# Designing a nanobody against C-factor

The target is C-factor from Euteleostomi: MSCRRSAIINISTLISSMEKCPETFAMAKMYSYRTSKAALNMLTCCQAEDLKIHNILVTAIHPGWVRTEMGGEQAPLTTQESIAGMLSVMSTLSNKHTGMLLDWEGNTIPW

The starting nanobody, numbered sequentially along its chain: DVQLVESGGGLVQPGGSLRLSCAASESIAKYLNLAWYRQGPGEQRELVAVIAINGVPIYADSVKGRFTISRDNAKNMVYLLMSNLRPEDTAVYYCNRLAHGPWGQGTQVTVSS

Predicted complex (target, then binder):
């Protein structure tokens, strides 16, 4: 099974996961953000199916909680660490990852 | 938890080369990302290089073209080959999993004319 070099990466979030919602809700309610990113997850799945015939992978990646203006100084990841993690994940992508939500460490996040 | 022990540091002239080694207490074949970081005098620890399980490296801009990271899963080793060293490369170098603590003692690299 060959690794596809062409890929679309949608930037999503851990808190878009319906399965993980009970454990993430205390951290951030963020209804609009959660629901828009859950919609992005569905779009990722649709794009993955639609573009399969063109050998294009489509995945969503959660970048982690990153030390940015939005993420705050308490965030565990630097921007360099998040970017490096995501680039590493992208370099390992294969057909089995299309349509999935992954994190910067390469773990699968459930819907 | 894997223990990672750094070695190979020392005093080197500008333009010189040095190879750092990182020995793991268990198999590293299961870890997607292993990394070298460094901390210079009075500075925060910074990411230097990442080596993915598939052998793809990622480098900080400051070291691209001069440093080579590699991993040997059979020997449970991670390496950092440093070439064309500069005084600003002077730091304690640490090996770890990407974005994980705790940190080992590190290995001191001093580049001095």
């Amino acid at each position: 099974m060959s690794c596809r070099r062409s890929a679309i990466i949608n930037i999503s979030t851990l808190i878009s996961s319906m399965e993980k919602c009970p454990e993430t809700f205390a951290m951030a309610k963020m209804y609009s953000y959660r629901t828009s990113k859950a919609a992005l997850n569905m779009l990722t799945c649709c794009q993955a199916e639609d573009l399969k015939i063109h050998n294009i992978l489509v995945t969503a990646i959660h970048p982690g909680w990153v030390r940015t203006e939005m993420g705050g100084e308490q965030a565990p990841l630097t921007t360099q660490e998040s970017i490096a993690g995501m680039l590493s994940v992208m370099s390992t992508l294969s057909n089995k990852h299309t349509g999935m939500l992954l994190d910067w460490e390469g773990n699968t996040i459930p819907w | 938890d894997v223990q990672l022990v750094e070695s190979g540091g020392g005093l080197v002239q500008p333009g010189g080369s040095l190879r750092l080694s990182c020995a793991a207490s268990e198999s590293i074949a299961k870890y997607l990302n292993l990394a070298w970081y460094r901390q210079g005098p009075g500075e925060q620890r910074e990411l230097v290089a990442v080596i993915a399980i598939n052998g793809v490296p990622i480098y900080a801009d400051s070291v691209k073209g001069r440093f080579t990271i590699s991993r040997d899963n059979a020997k449970n080793m991670v390496y950092l080959l440093m070439s064309n060293l500069r005084p600003e490369d002077t730091a304690v170098y640490y090996c770890n999993r990407l974005a994980h603590g705790p940190w080992g003692q590190g290995t001191q690299v001093t580049v001095s004319s």

All structures and binding changes here are computed predictions, not experimental observations.

## The target's helix and a neighbouring loop

Problem: In the starting design, our first baseline, CDR1 residue N33 hydrogen-bonds to S88 on a target helix. Say we engineer N33F into the binder. Gain, loss, or no real change in binding?

Solution: A large predicted loss, with no reliable bound arrangement. Phenylalanine cannot make that hydrogen bond, and its ring may be too bulky here.

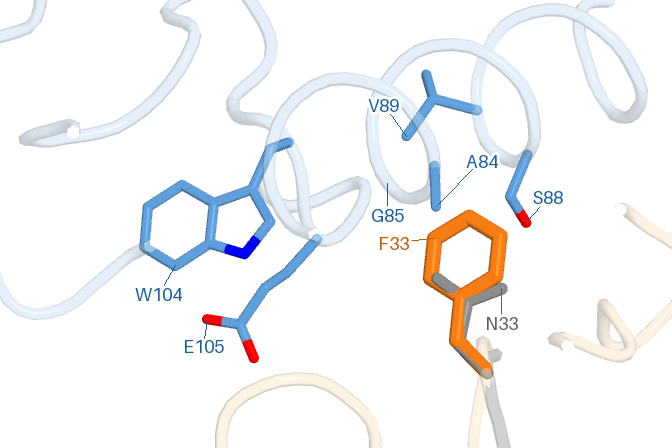
N33F laid onto the baseline's pose near target G85, S88 and W104, with the old side chain gray, the new one orange and target residues blue. Throughout, dashed lines are the polar contacts of just the one model drawn; the discussion ignores those that don't recur across predictions.

Problem: The binder's A99, in CDR3, rests against target loop residue L77. Verdict on A99H?

Solution: Strongly detrimental in the prediction, which finds no convincing complex. An imidazole ring probably needs more room than alanine's methyl group occupies.

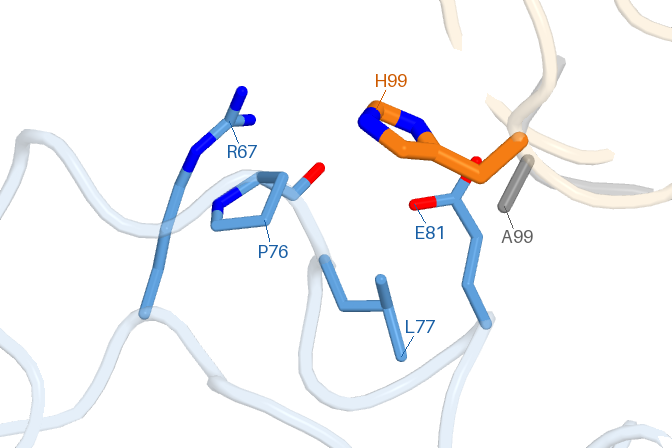
A99H beside target R67, P76, L77 and E81.

## CDR2 and CDR3 along the helix

Problem: V50, in the binder's CDR2, only grazes target A84. Is complex formation favoured or disfavoured by V50I?

Solution: Heavily disfavoured, as modelled, and the placement becomes uncertain. Isoleucine adds just one carbon, and so light a contact does not explain the result.

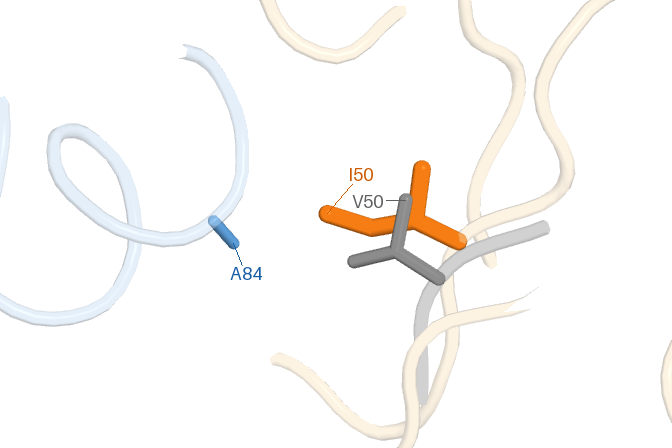
V50I beside target A84.

Problem: CDR2 residue N54 hydrogen-bonds to the backbone of target S91. Does N54H bring a gain, a loss, or no real change in binding?

Solution: A large computed loss, without a dependable pose. Histidine can form hydrogen bonds too, but its ring may not present a donor where the small amide does.

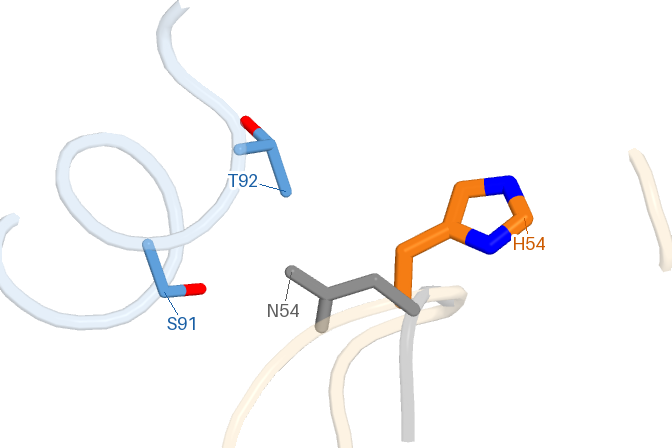
N54H near target S91 and T92.

Problem: The binder's I58, in CDR2, lies against A84, L87 and S88 of the target helix. What is the verdict on I58L?

Solution: Very detrimental, by prediction, with no trustworthy docking. Leucine is equally large and similarly hydrophobic but branches farther from the backbone, so shape seems to matter.

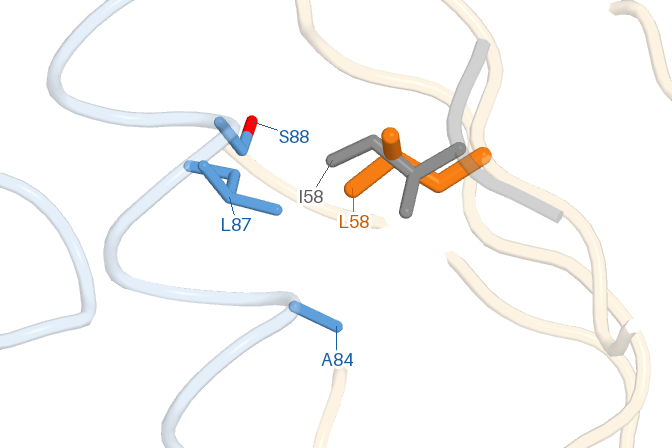
I58L with target A84, L87 and S88.

Problem: CDR3 residue L98 packs against target E81 and A84. Does L98F favour or disfavour the complex?

Solution: The prediction strongly disfavours it and settles on no clear arrangement. A broad, flat ring may fit poorly where leucine's compact branch meets the helix.

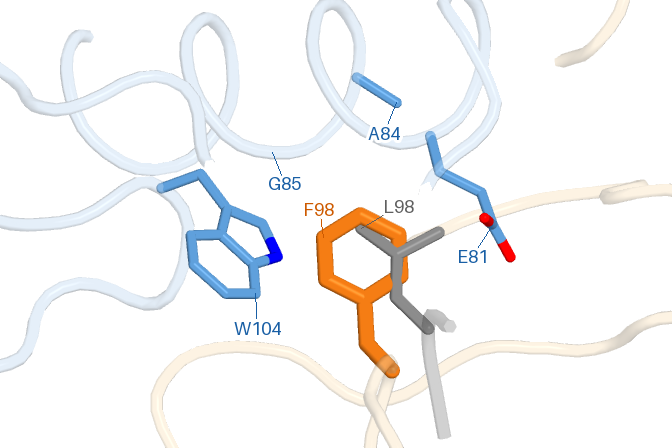
L98F among target E81, A84, G85 and W104.

Problem: A52, in CDR2, brushes target S88 and S91. Suppose the binder carries A52L. Gain, loss, or no real change?

Solution: A large loss in predicted binding, with no credible pose. A faint contact need not mean spare room, and leucine probably crowds the helix.

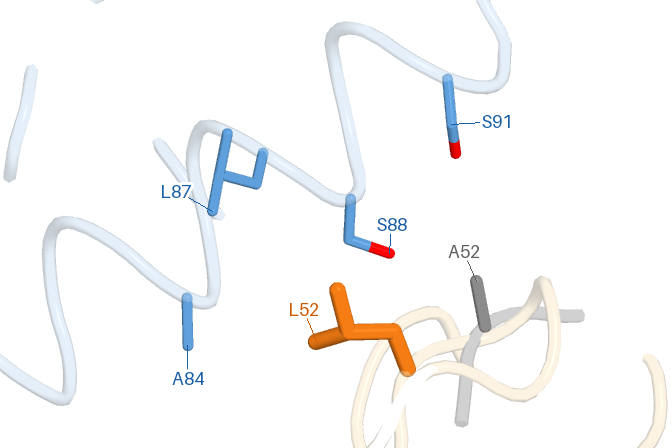
A52L facing target A84, L87, S88 and S91.

## Around the target's E105

Problem: The binder's L32, in CDR1, leans on target loop residue E105. Verdict on L32E?

Solution: Severely detrimental, as computed, leaving the binder's position unresolved. Glutamate replaces a nonpolar contact with a negative charge beside another, so repulsion is a plausible cause.

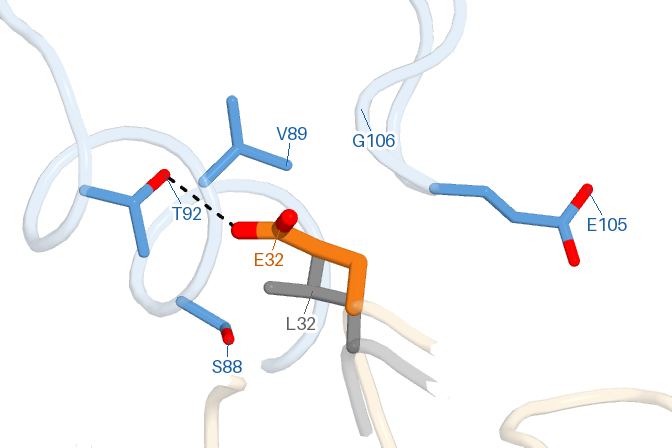
L32E near target V89, T92 and E105.

Problem: H100, in the binder's CDR3, makes only glancing contact with target E105. Is association favoured or disfavoured by H100R?

Solution: Disfavoured in the prediction, though less severely than by the preceding changes. Arginine could in principle pair with glutamate, but no reliable complex emerges, and the contacts do not say why.

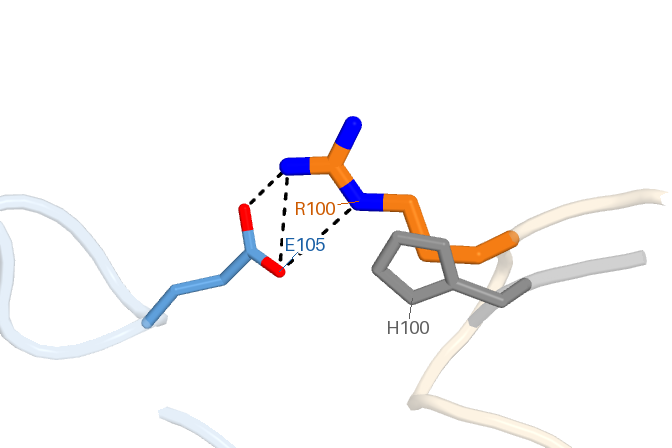
H100R beside target E105.

Problem: The baseline is still the starting design, with binder L32 against target E105. Say we introduce L32M. Gain, loss, or no real change?

Solution: A predicted gain. M32 keeps the contact with E105 and also reaches target T92. Uncharged, unbranched and flexible, methionine probably spans the gap between loop and helix better. L32M joins the baseline.

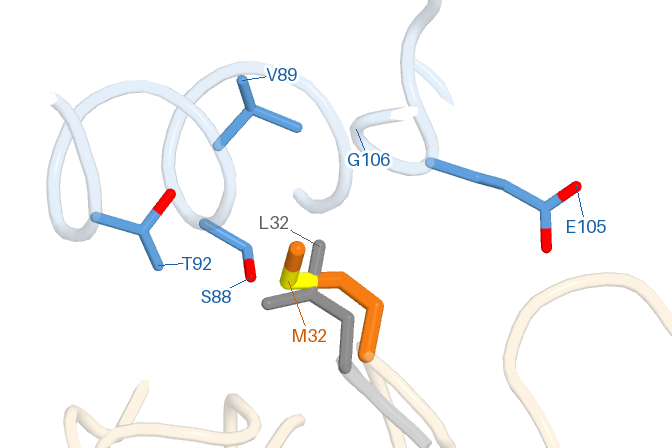
L32M near target V89, T92 and E105.

Problem: On the L32M baseline, the binder's H100 just skims target E105. How should we judge H100Y?

Solution: Strongly detrimental, as modelled. Y100 finds no lasting contact with the target. Elsewhere, binder A52 settles against target S88, while binder L98 loses target A84. Both replacements for H100 are larger than histidine, so bulk may disturb CDR3, though the contacts leave the cause unclear.

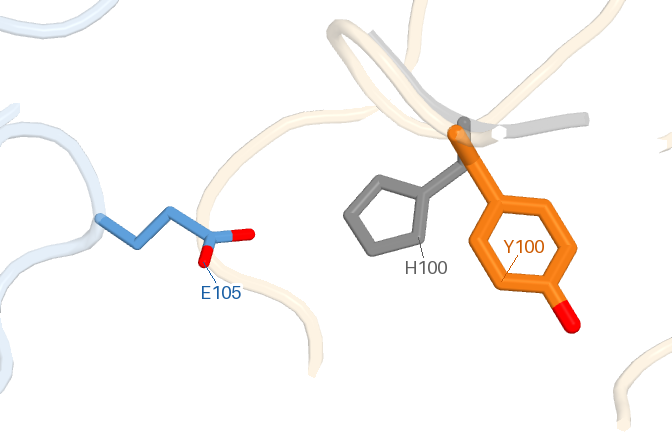
H100Y with target E105.

## The helix face and the W104 loop

Problem: The binder's N33 still hydrogen-bonds to target S88. Is complex formation favoured or disfavoured by N33L?

Solution: Strongly disfavoured by the prediction, with no well-defined pose. Leucine is close to asparagine in size, which suggests that losing the polar group matters more than bulk.

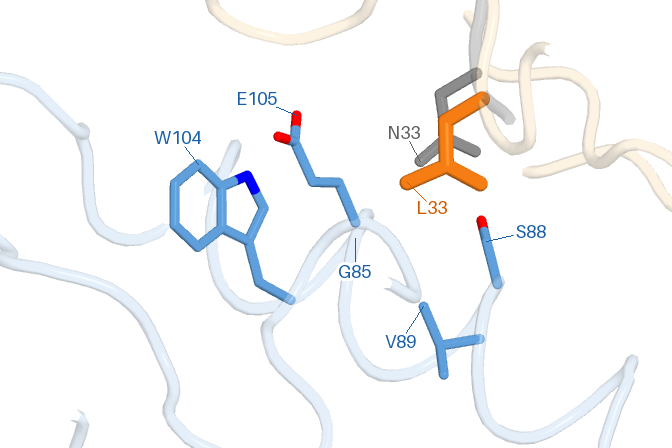
N33L near target G85, S88 and W104.

Problem: In this baseline, CDR3 residue A99 touches target L77, E81 and W104. If we make A99I, is it a gain, a loss, or no real change?

Solution: A large predicted loss, and no convincing complex. Polar histidine and nonpolar isoleucine both fare badly, pointing to limited space as the likely constraint.

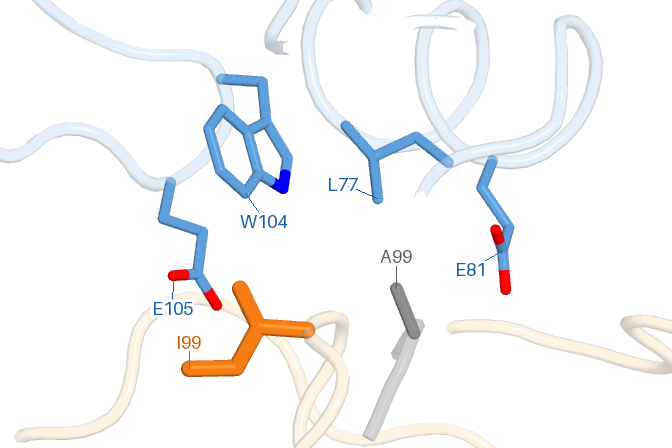
A99I among target L77, E81, W104 and E105.

Problem: CDR2 residue I58 covers target A84, L87 and S88. Verdict on I58P?

Solution: Highly detrimental, as computed, with the docking left uncertain. Proline has less reach and no backbone NH, so it may both lose packing and distort the binder's strand. Like leucine, it lacks isoleucine's particular shape.

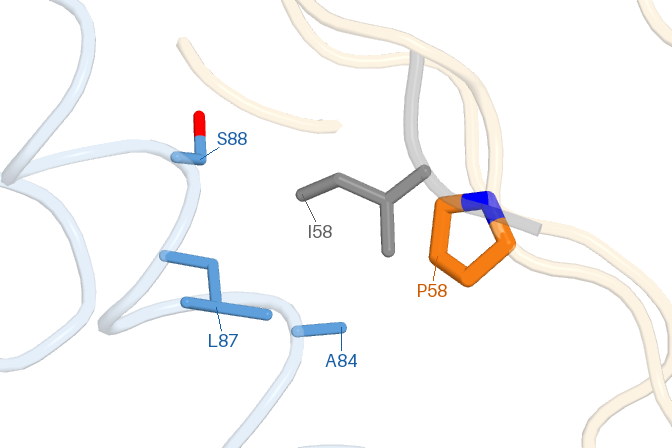
I58P with target A84, L87 and S88.

Problem: The binder's L98 now sits against target E81, A84 and W104. Would L98R favour or disfavour the complex?

Solution: The prediction heavily disfavours it and offers no dependable arrangement. Although acidic E81 is close, a long, charged side chain probably suits this site less than a compact hydrophobic one.

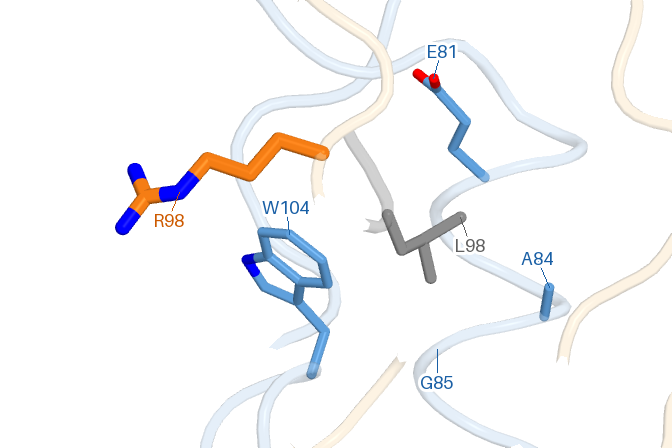
L98R laid onto the baseline's pose near target E81, A84, G85 and W104.

Problem: Consider again the hydrogen bond from binder N33 to target S88. Say we engineer N33Q. Gain, loss, or no real change?

Solution: A computed gain. Q33 keeps the bond to S88 and adds hydrogen bonds to the backbone of target G85 and W104, while binder A52 packs against S88. The extra methylene likely lets the amide bridge helix and loop, with bonds that neither phenylalanine nor leucine can offer. The baseline becomes L32M/N33Q.

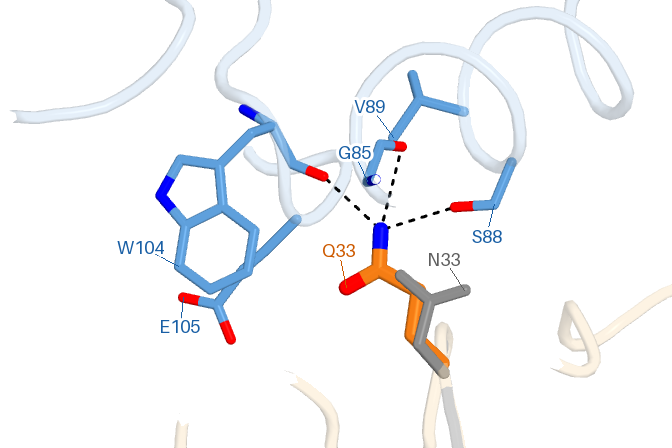
N33Q near target G85, S88 and W104.

Problem: On the L32M/N33Q baseline, the binder's L98 contacts target E81 and W104. What is the verdict on L98Q?

Solution: Strongly detrimental in the prediction, despite new contacts. Q98 stays against W104 and hydrogen-bonds to the backbone of E81. Binder Q33 gains packing on target S88, and binder H100 a hydrogen bond to target E105. However, binder R97 loses its salt bridge with E105, and binder A99 parts from target L77. The polar amide may shift CDR3 at a cost the new bonds cannot repay.

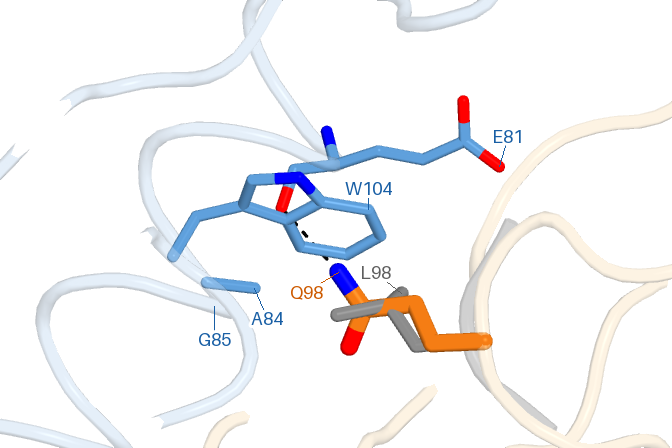
L98Q among target E81, A84, G85 and W104.

## The whole interface

The best design overall is L32M/N33Q, predicted to bind much better than the starting nanobody, with moderate confidence in its modelled interface.

Its sequence is: DVQLVESGGGLVQPGGSLRLSCAASESIAKYMQLAWYRQGPGEQRELVAVIAINGVPIYADSVKGRFTISRDNAKNMVYLLMSNLRPEDTAVYYCNRLAHGPWGQGTQVTVSS

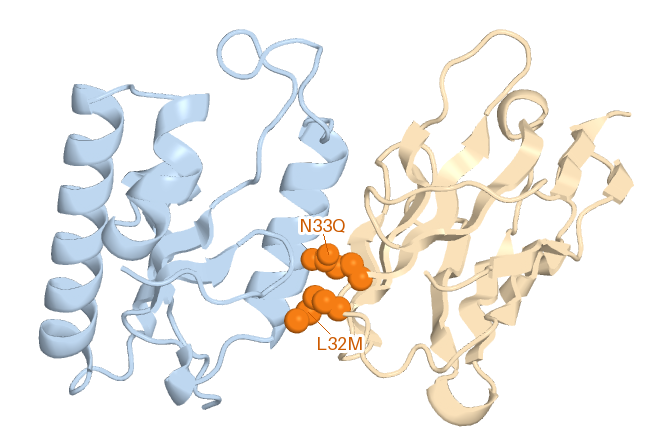
The final complex, with the target pale blue, the binder pale orange and the changed side chains, M32 and Q33, as orange spheres.

The predictions favour a binder that fits closely along the target helix from Q80 to T92 while holding the loop residues W104 and E105. In CDR1, position 33 does best with an amide long enough to bond to target S88 and the backbone of G85 and W104. Position 32 prefers flexible, uncharged methionine against target E105, although its contact with T92 does not persist in the final model.

In CDR2, the predictions favour I58 on target A84, L87 and S88, small V50 and A52 against the helix, and N54 hydrogen-bonding to target S91. In CDR3, they favour compact, hydrophobic L98 against target E81 and W104, tiny A99 by target L77 and W104, and histidine at position 100. The binder's R97 pairs with target E105, its V56 rests on S91, and its framework residues Y37 and L47 meet E81, but no candidate tests these.

By these predictions, the things to avoid in the binder are nonpolar side chains at 33, negative charge at 32, added bulk at 50, 52, 54, 99 or 100, an altered shape at 58, and aromatic, charged or polar replacements at 98.